Mutating a minibinder against a DUF4783 domain-containing protein

The target is a DUF4783 domain-containing protein from Tannerella serpentiformis: MRKLKTTILALFTAWGVYAADITPITEAMKSGNTAALSGSMYTEADVSVPGVSQRASAAEAAAILGRFFQGNPPTGFTVVHQADKNGGGFVVGKLQTASREYRVNITYVLKDGRALMQTIRIE

The starting binder is: HLTPEEQKALIRDGYYRIMDRLERRLMRLLERKARGEDPGETAALIEEVKRRMVAAFETYVRQIRAVEAAA

In silico complex, binder last:
């Protein structure tokens, strides 16, 4: 009885799996760490910030996002909604900066337990 | 005569437009929630927008996979 109860509780705990761990992405957004963001890219990514929207290599993404963060230093990042479906997912968030708050959408694919960005839009 | 990459680009563009509309609506609803406006209705509308976002993402993944399977 005690062993069965423990097994059932452990299964419920394990079954309560949350959405993909996007902490590497969210921490990079909070700190404006462009190297970490480009390192979390699947291959190329669609990168959109105010005034620039293009498909970008990791190096191009770092340059675009770096210029954006240089002009808009982040002070925080809040996840509003995240969902995993079909081996990928998305996150909708808010990027806090000294001047204003930006709406962020990131689409990702799950590879080898990692969330790798396919798109990032900052508006 | 679109290439698979051109087809996927159109699918991504459609997905971006739908999500942009839903995100703007979500942000407006979150402001209503913060002001305490119609709390039951506002909470229900937020959950509906979230469901539509998941549905849009699922459609996007399905469409991308269909192009890849046909290539």
């Amino acid at each position: 009885m005690r062993k069965l109860k423990t097994t059932i509780l452990a299964l419920f705990t394990a079954w309560g799996v949350y959405a993909a761990d996007i902490t590497p992405i969210t921490e990079a957004m909070k700190s404006g760490n462009t190297a970490a963001l480009s390192g979390s890219m699947y291959t190329e990514a669609d990168v959109s910030v105010p005034g620039v929207s293009q498909r970008a290599s990791a190096a191009e993404a770092a340059a675009i996002l770096g210029r954006f963060f240089q002009g808009n230093p982040p002070t925080g990042f809040t996840v509003v909604h995240q969902a995993d479906k079909n081996g990928g997912g998305f996150v909708v968030g808010k990027l806090q900066t000294a001047s204003r708050e930006y709406r962020v959408n990131i689409t990702y694919v799950l590879k080898d337990g990692r969330a790798l960005m396919q798109t990032i839009r900052i508006e | 005569h679109l290439t698979p990459e051109e087809q996927k680009a159109l699918i991504r563009d459609g997905y971006y437009r739908i999500m942009d509309r839903l995100e703007r609506r979500l942000m407006r609803l979150l402001e209503r929630k913060a002001r305490g406006e119609d709390p039951g209705e506002t909470a229900a509308l937020i959950e509906e927008v979230k469901r539509r976002m998941v549905a849009a993402f699922e459609t996007y993944v399905r469409q991308i996979r269909a192009v890849e399977a046909a290539a």

All structures and binding effects here are predictions from computer-modelled interfaces, not measurements.

The pair p.Arg12His + p.Val61Pro is predicted to make a looser binder than the starting design, which remains the template (the best design so far). On the binder's first helix, Arg12 forms a salt bridge with target Asp46, which the shorter, mostly neutral histidine only grazes. On the second helix, Pro61 makes no lasting contact, and nearby Arg65 loses its hydrogen bond to the backbone of target Asn86. Proline tends to disrupt helices, so either mutation could be responsible.

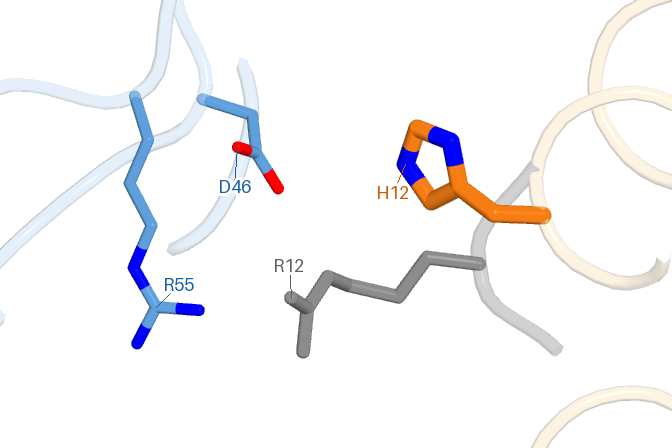
The p.Arg12His site, with the old side chain in gray, the new one in orange, and target Asp46 and Arg55 in blue. The close-ups each come from a single predicted structure, whose polar contacts are dashed; only those that persist from model to model count as bonds in the text.

Upon p.Glu23Asp + p.Arg65Phe, the complex is expected to form far less readily. In the template, Glu23 lies against target Val92, pairs with Arg103 and hydrogen-bonds to Asn105. Aspartate keeps the charge but has less reach, while phenylalanine cannot replace the bond from Arg65 to the target backbone. The variant cannot be placed reliably on the target, so both explanations are inferences.

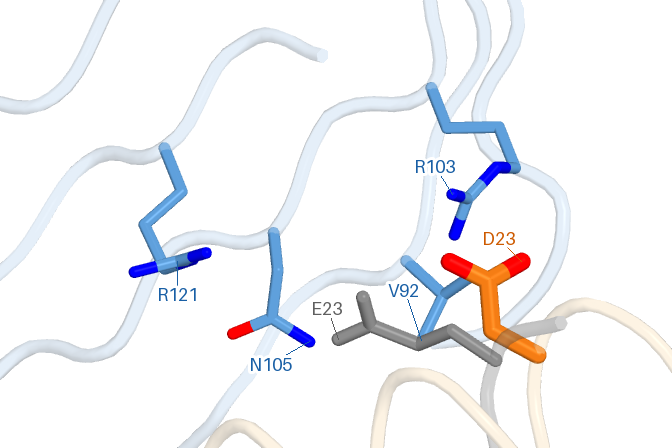
A close-up of p.Glu23Asp with target Val92, Arg103, Asn105 and Arg121.

The predicted outcome for p.Tyr15Phe + p.Phe57Gly is a large loss against the template. Binder Tyr15 only brushes the target, whereas Phe57 covers Lys85, Gly88, Gly89, Phe90 and Thr107 on its strands. Glycine removes that ring and is also a poor helix former. This is a plausible cause, though the mutations come together and no dependable structure emerges.

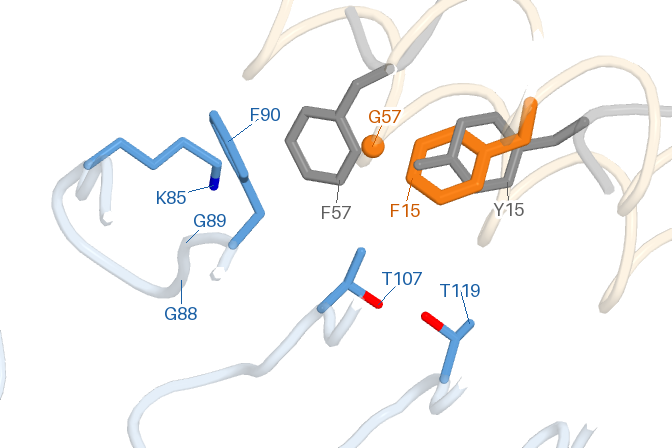
The mutations p.Tyr15Phe + p.Phe57Gly beside target Lys85, Gly89, Phe90 and Thr107.

The binder with p.Met27Ile + p.Phe57Tyr is predicted to outbind the template. Ile27 rests against target Lys94 and Arg103, as methionine did. Tyr57 keeps most of the old ring's contacts and adds a hydrogen bond to the backbone of target Gly89. Elsewhere, binder Tyr16 gains a backbone hydrogen bond with target Arg121, while binder Met53 loses some packing and Glu58 its salt bridge. The tyrosine hydroxyl is an appealing explanation, but its share is not isolated. Both mutations enter the template.

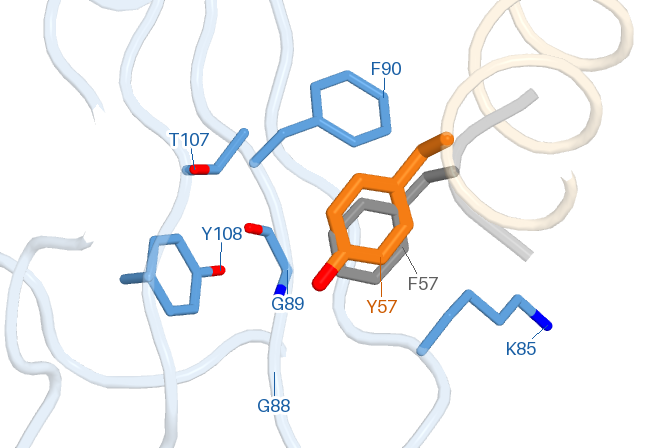
The p.Phe57Tyr site among target Lys85, Gly88, Gly89, Phe90 and Thr107.

Introducing p.Arg24Leu + p.Tyr57Val makes the modelled binder much looser than this new template. Leucine removes a positive charge close to target Arg103, which might seem helpful, although Arg24 also leans on that residue. Valine is probably too small to span the surface under Tyr57, and its side chain cannot hydrogen-bond to target Gly89. How the variant would sit is uncertain.

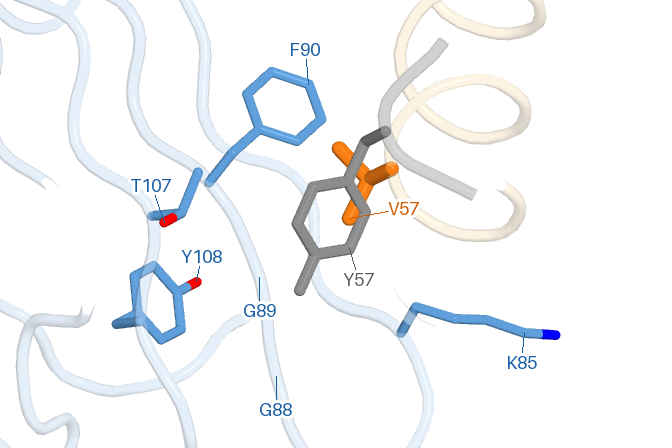
A view of p.Tyr57Val with target Lys85, Gly89, Phe90 and Thr107.

With p.Tyr16Ile + p.Tyr57Val, the complex is predicted to form far less readily. The binder gives up the ring lying against target Arg121 as well as the one over Gly89 and Phe90, and no trustworthy arrangement is found. Val57 has now fared badly with different partners, which suggests that this position needs a larger side chain.

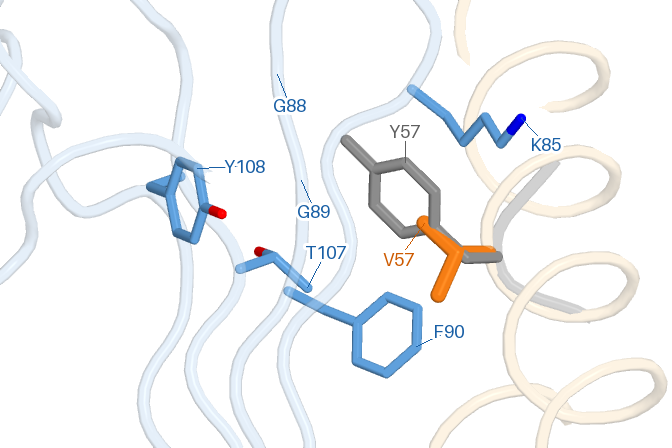
The p.Tyr57Val site, with the variant laid onto the template's pose near target Gly89, Phe90 and Thr107.

For p.Tyr15Trp + p.Tyr57Phe, the computed outcome is a wash. Trp15 extends the binder's contact from target Thr107 to Phe90 and Asn105. Phe57 gives up the hydrogen bond to target Gly89 but still covers the same patch. The effects may cancel, or both may be small. Either way, aromatic rings seem acceptable at both positions, and the template stays.

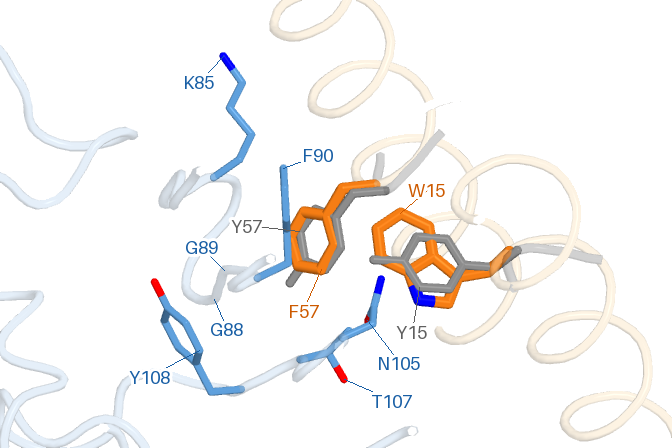
The mutations p.Tyr15Trp + p.Tyr57Phe with target Gly89, Phe90, Asn105 and Thr107.

The binder carrying p.Arg12Ile + p.Leu30Asn is expected to outbind the template. Ile12 trades the salt bridge with target Asp46 for packing against Asp46 and Thr119, while Asn30, like the leucine before it, only skims target Val80. Binder Tyr15 now settles against target Asn105, and binder Tyr60 against target Thr107. A compact hydrophobic residue at position 12 may help the helices seat, though the mutations are not tested apart. Both are carried forward.

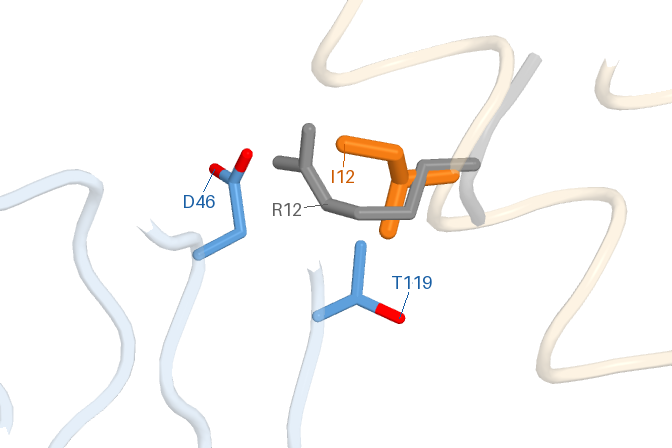
The p.Arg12Ile site next to target Asp46 and Thr119.

The combination p.Tyr15Asn + p.Tyr16Asp is predicted to give a much looser binder than the updated template. There, Tyr15 hydrogen-bonds to target Asn105 and lies on Thr107, while Tyr16 lies on target Arg121. With small polar residues in their place, the binder shifts: Asn15 bonds to target Arg121, and Asp16 pairs with target Arg103 but sits near negatively charged Glu123. Binder Ile12 also loses its packing. The new polar contacts apparently cannot make up for the rings.

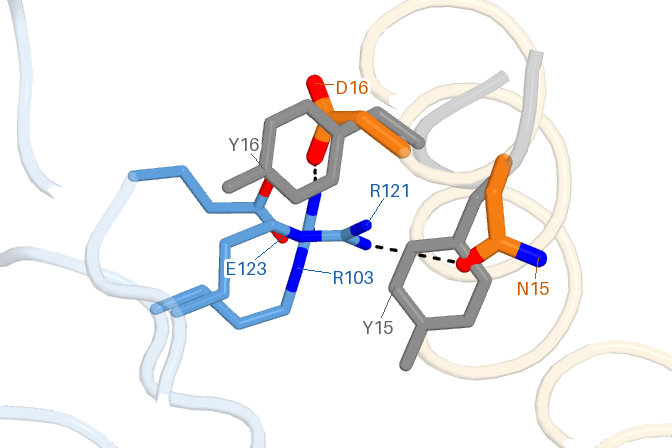
The p.Tyr15Asn + p.Tyr16Asp sites, with the old binder laid onto the new pose beside target Arg103, Arg121 and Glu123.

Upon p.Tyr15Leu + p.Leu26Ile, the modelled complex forms much less readily. Leu15 loses the hydrogen bond to target Asn105 and hardly reaches Thr107, and Ile26 keeps only a glancing contact with target Val80. Binder Glu23 also loses its polar links to target Arg103 and Asn105. The damage seems to spread through a network around target Asn105, despite new contacts from binder Tyr16.

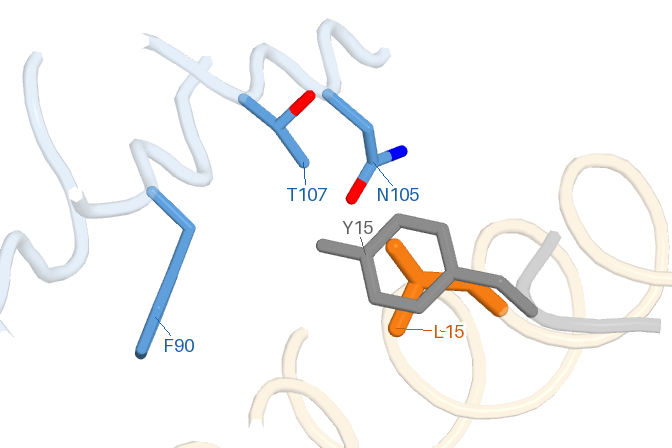
A close-up of p.Tyr15Leu with target Phe90, Asn105 and Thr107.

The predicted result of p.Tyr15Phe + p.Ile27Trp is a large loss. Phe15 still rests on target Thr107 but, lacking the hydroxyl, no longer bonds to Asn105. Trp27 keeps the contacts with target Lys94 and Arg103 and adds Val80. Touching more of the target is evidently not enough, and the cost could come from the missing hydroxyl, the bulk of tryptophan, or both.

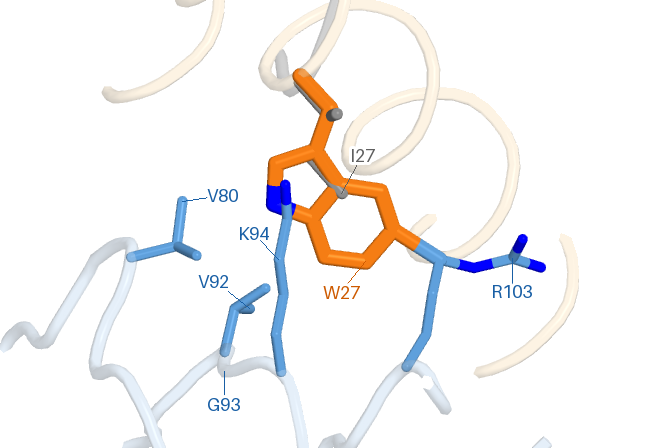
The p.Ile27Trp site with target Val80, Val92, Lys94 and Arg103.

The binder with p.Tyr57Phe + p.Arg65Phe is predicted to fall far short of the template. It docks differently, with Phe57 against target Phe90, Asn105 and Thr107, and Phe65 against target Val92, Lys94 and Arg103. Neither side chain can make the old hydrogen bonds to the target backbone at Gly89 and Asn86. Since Phe57 was tolerated earlier, suspicion leans toward Phe65, whose hydrophobic ring may favor another orientation.

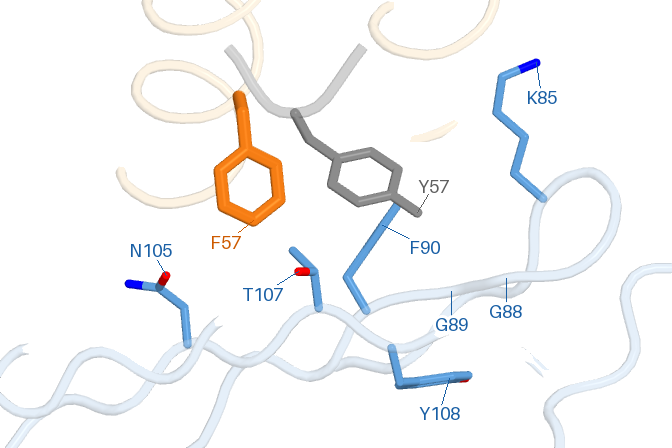
A view of p.Tyr57Phe with target Gly89, Phe90, Asn105 and Thr107.

The pair p.Asp20Asn + p.Leu26Ile is expected to make the binder neither tighter nor looser, so the template stays. Asn20 replaces a salt bridge to target Arg103 with a hydrogen bond, but also removes a negative charge near target Glu123, perhaps an even trade. Ile26 again eases away from target Val80. Its tolerance here points to Leu15 as the likelier problem in the earlier pairing.

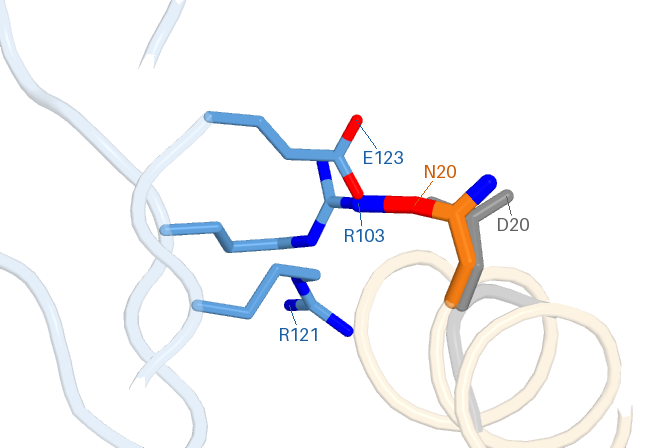
The p.Asp20Asn site beside target Arg103, Arg121 and Glu123.

With p.Glu23Met + p.Val54Trp, the complex is predicted to form about as readily as before. Met23 gives up the polar bonds to target Arg103 and Asn105, but lies along Val92, Gly93 and Arg103 and brings no charge to repel Glu123. Trp54 adds target Ala83 and Asp84 to valine's contacts with Lys85 and Phe90. Extra packing may offset the lost bonds, which include the one from binder Tyr15 to target Asn105. Neither mutation is kept.

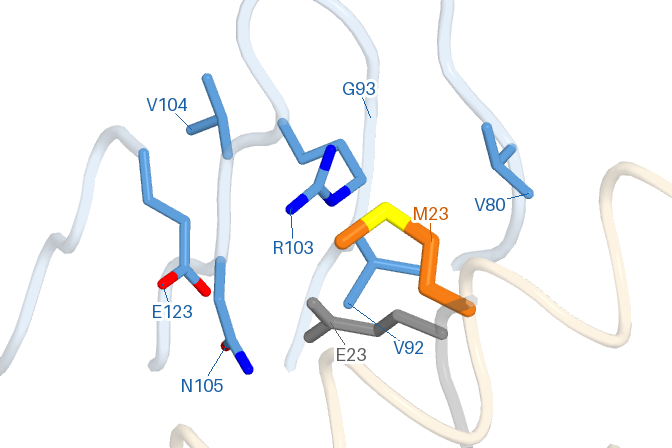
A close-up of p.Glu23Met with target Val92, Gly93, Arg103, Asn105 and Glu123.

The computed outcome for p.Tyr15Thr + p.Asp20Tyr is a heavy loss. Thr15 has no persistent contact with the target, and Tyr20 lies against and hydrogen-bonds to target Arg103 in place of the salt bridge. Binder Glu23 also loses its bond to target Asn105. This fits a need for a large ring at position 15, though Tyr20 may contribute.

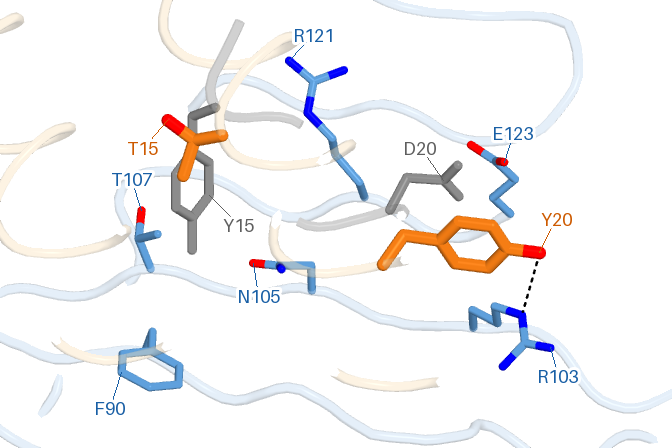
The mutations p.Tyr15Thr + p.Asp20Tyr with target Phe90, Arg103, Asn105 and Thr107.

The binder with p.Asp20Asn + p.Tyr57Glu is predicted to underperform the template by a wide margin. There is no reliable complex to inspect, but Asn20 was tolerated before, making Glu57 the stronger suspect. A flexible, charged side chain is probably a poor substitute for a flat ring over target Gly88, Gly89 and Phe90, even with positively charged Lys85 nearby.

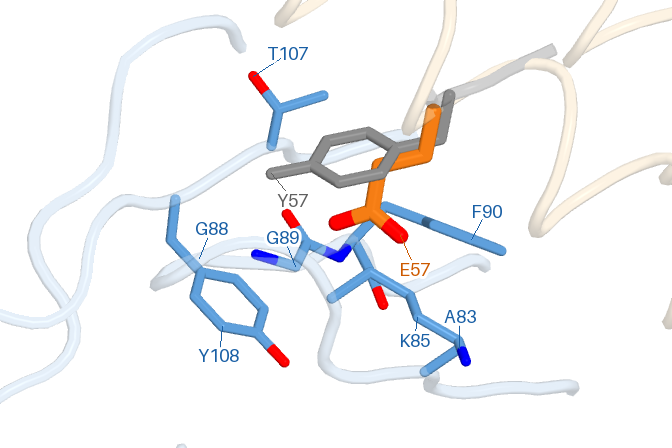
The p.Tyr57Glu site, with the variant laid onto the template's pose near target Lys85, Gly88, Gly89 and Phe90.

Together, p.Val54Tyr + p.Tyr57His make the modelled binder looser than the template. Tyr54 keeps valine's contact with target Lys85 but loses Phe90. His57 preserves the hydrogen bond to target Gly89 and still meets Phe90, yet no longer covers Lys85, Gly88 or Thr107. The hydrogen bond seems insufficient when the packing around it shrinks.

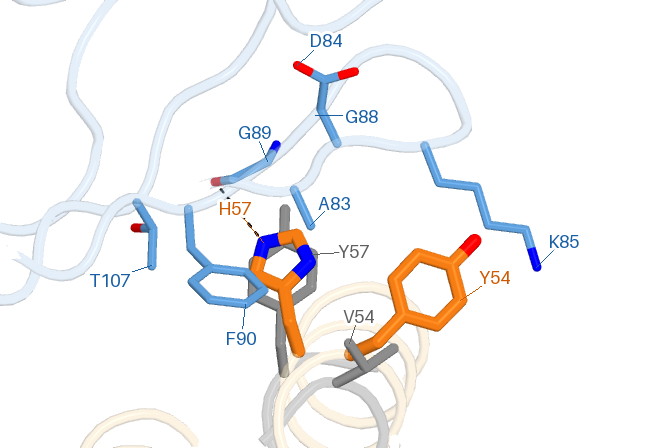
The mutations p.Val54Tyr + p.Tyr57His among target Lys85, Gly88, Gly89, Phe90 and Thr107.

Upon p.Glu23Phe + p.Glu58Leu, the complex is expected to form far less readily. The binder shifts, taking position 23 from target Val92, Arg103 and Asn105 over to Gly88, Gly89 and Thr107, the patch that Tyr57 occupies in the template. Position 58 is marginal before and after, and binder Ile12 and Tyr15 both lose some packing. The new ring may be drawing the first helix out of register.

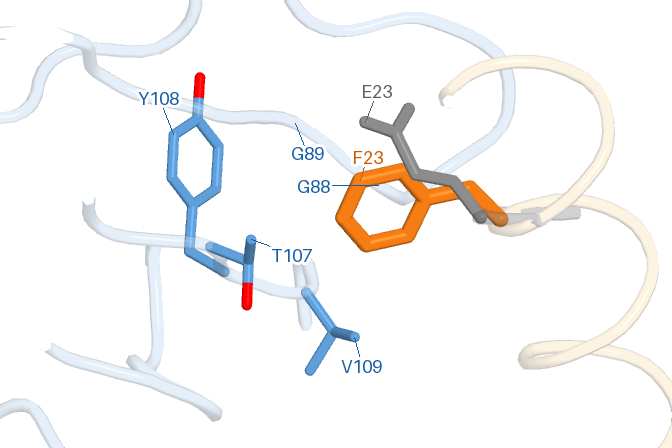
The p.Glu23Phe site, with the old binder laid onto the new pose beside target Gly88, Gly89 and Thr107.

The best design carries p.Arg12Ile + p.Met27Ile + p.Leu30Asn + p.Phe57Tyr. It is predicted to bind far better than the starting design, and its interface is modelled with confidence.

Its sequence is: HLTPEEQKALIIDGYYRIMDRLERRLIRLNERKARGEDPGETAALIEEVKRRMVAAYETYVRQIRAVEAAA

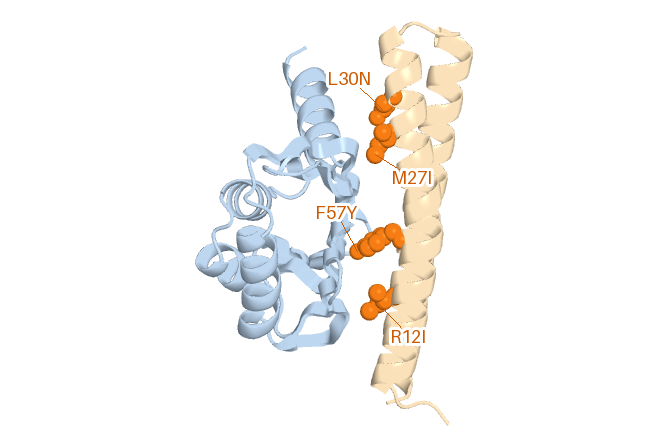
The whole final complex, with the target in pale blue, the binder in pale orange and the side chains that differ from the start as orange spheres.

The predictions favor a binder that lays aromatic rings across this target's strands. Binder position 57 wants a broad ring over target Lys85, Gly88, Gly89, Phe90 and Thr107. Phenylalanine can serve, and tyrosine adds a bond to the backbone. Position 15 favors tyrosine against target Asn105 and Thr107, with tryptophan tolerated in one pairing, while binder Tyr16 covers target Arg121. Isoleucine suits position 12, by target Asp46 and Thr119, and position 27, by target Lys94 and Arg103, although each arrived with another mutation.

Around target Arg103, the best design uses Asp20 and Glu23, but neither charge appears essential, since Asn20 and Met23 each feature in a variant predicted to match it. On the second helix, Val54 meets target Lys85 and Phe90, with room for tryptophan, and Arg65 reaches the backbone of target Asn86.

With the caution that every mutation was tested in a pair, the predictions disfavor small or acidic replacements for the binder's rings at 15, 16 and 57, and proline within the second helix. They also warn against adding rings indiscriminately: variants with new aromatics at 20, 23, 27 or 65 all fare much worse, and some dock in a different position.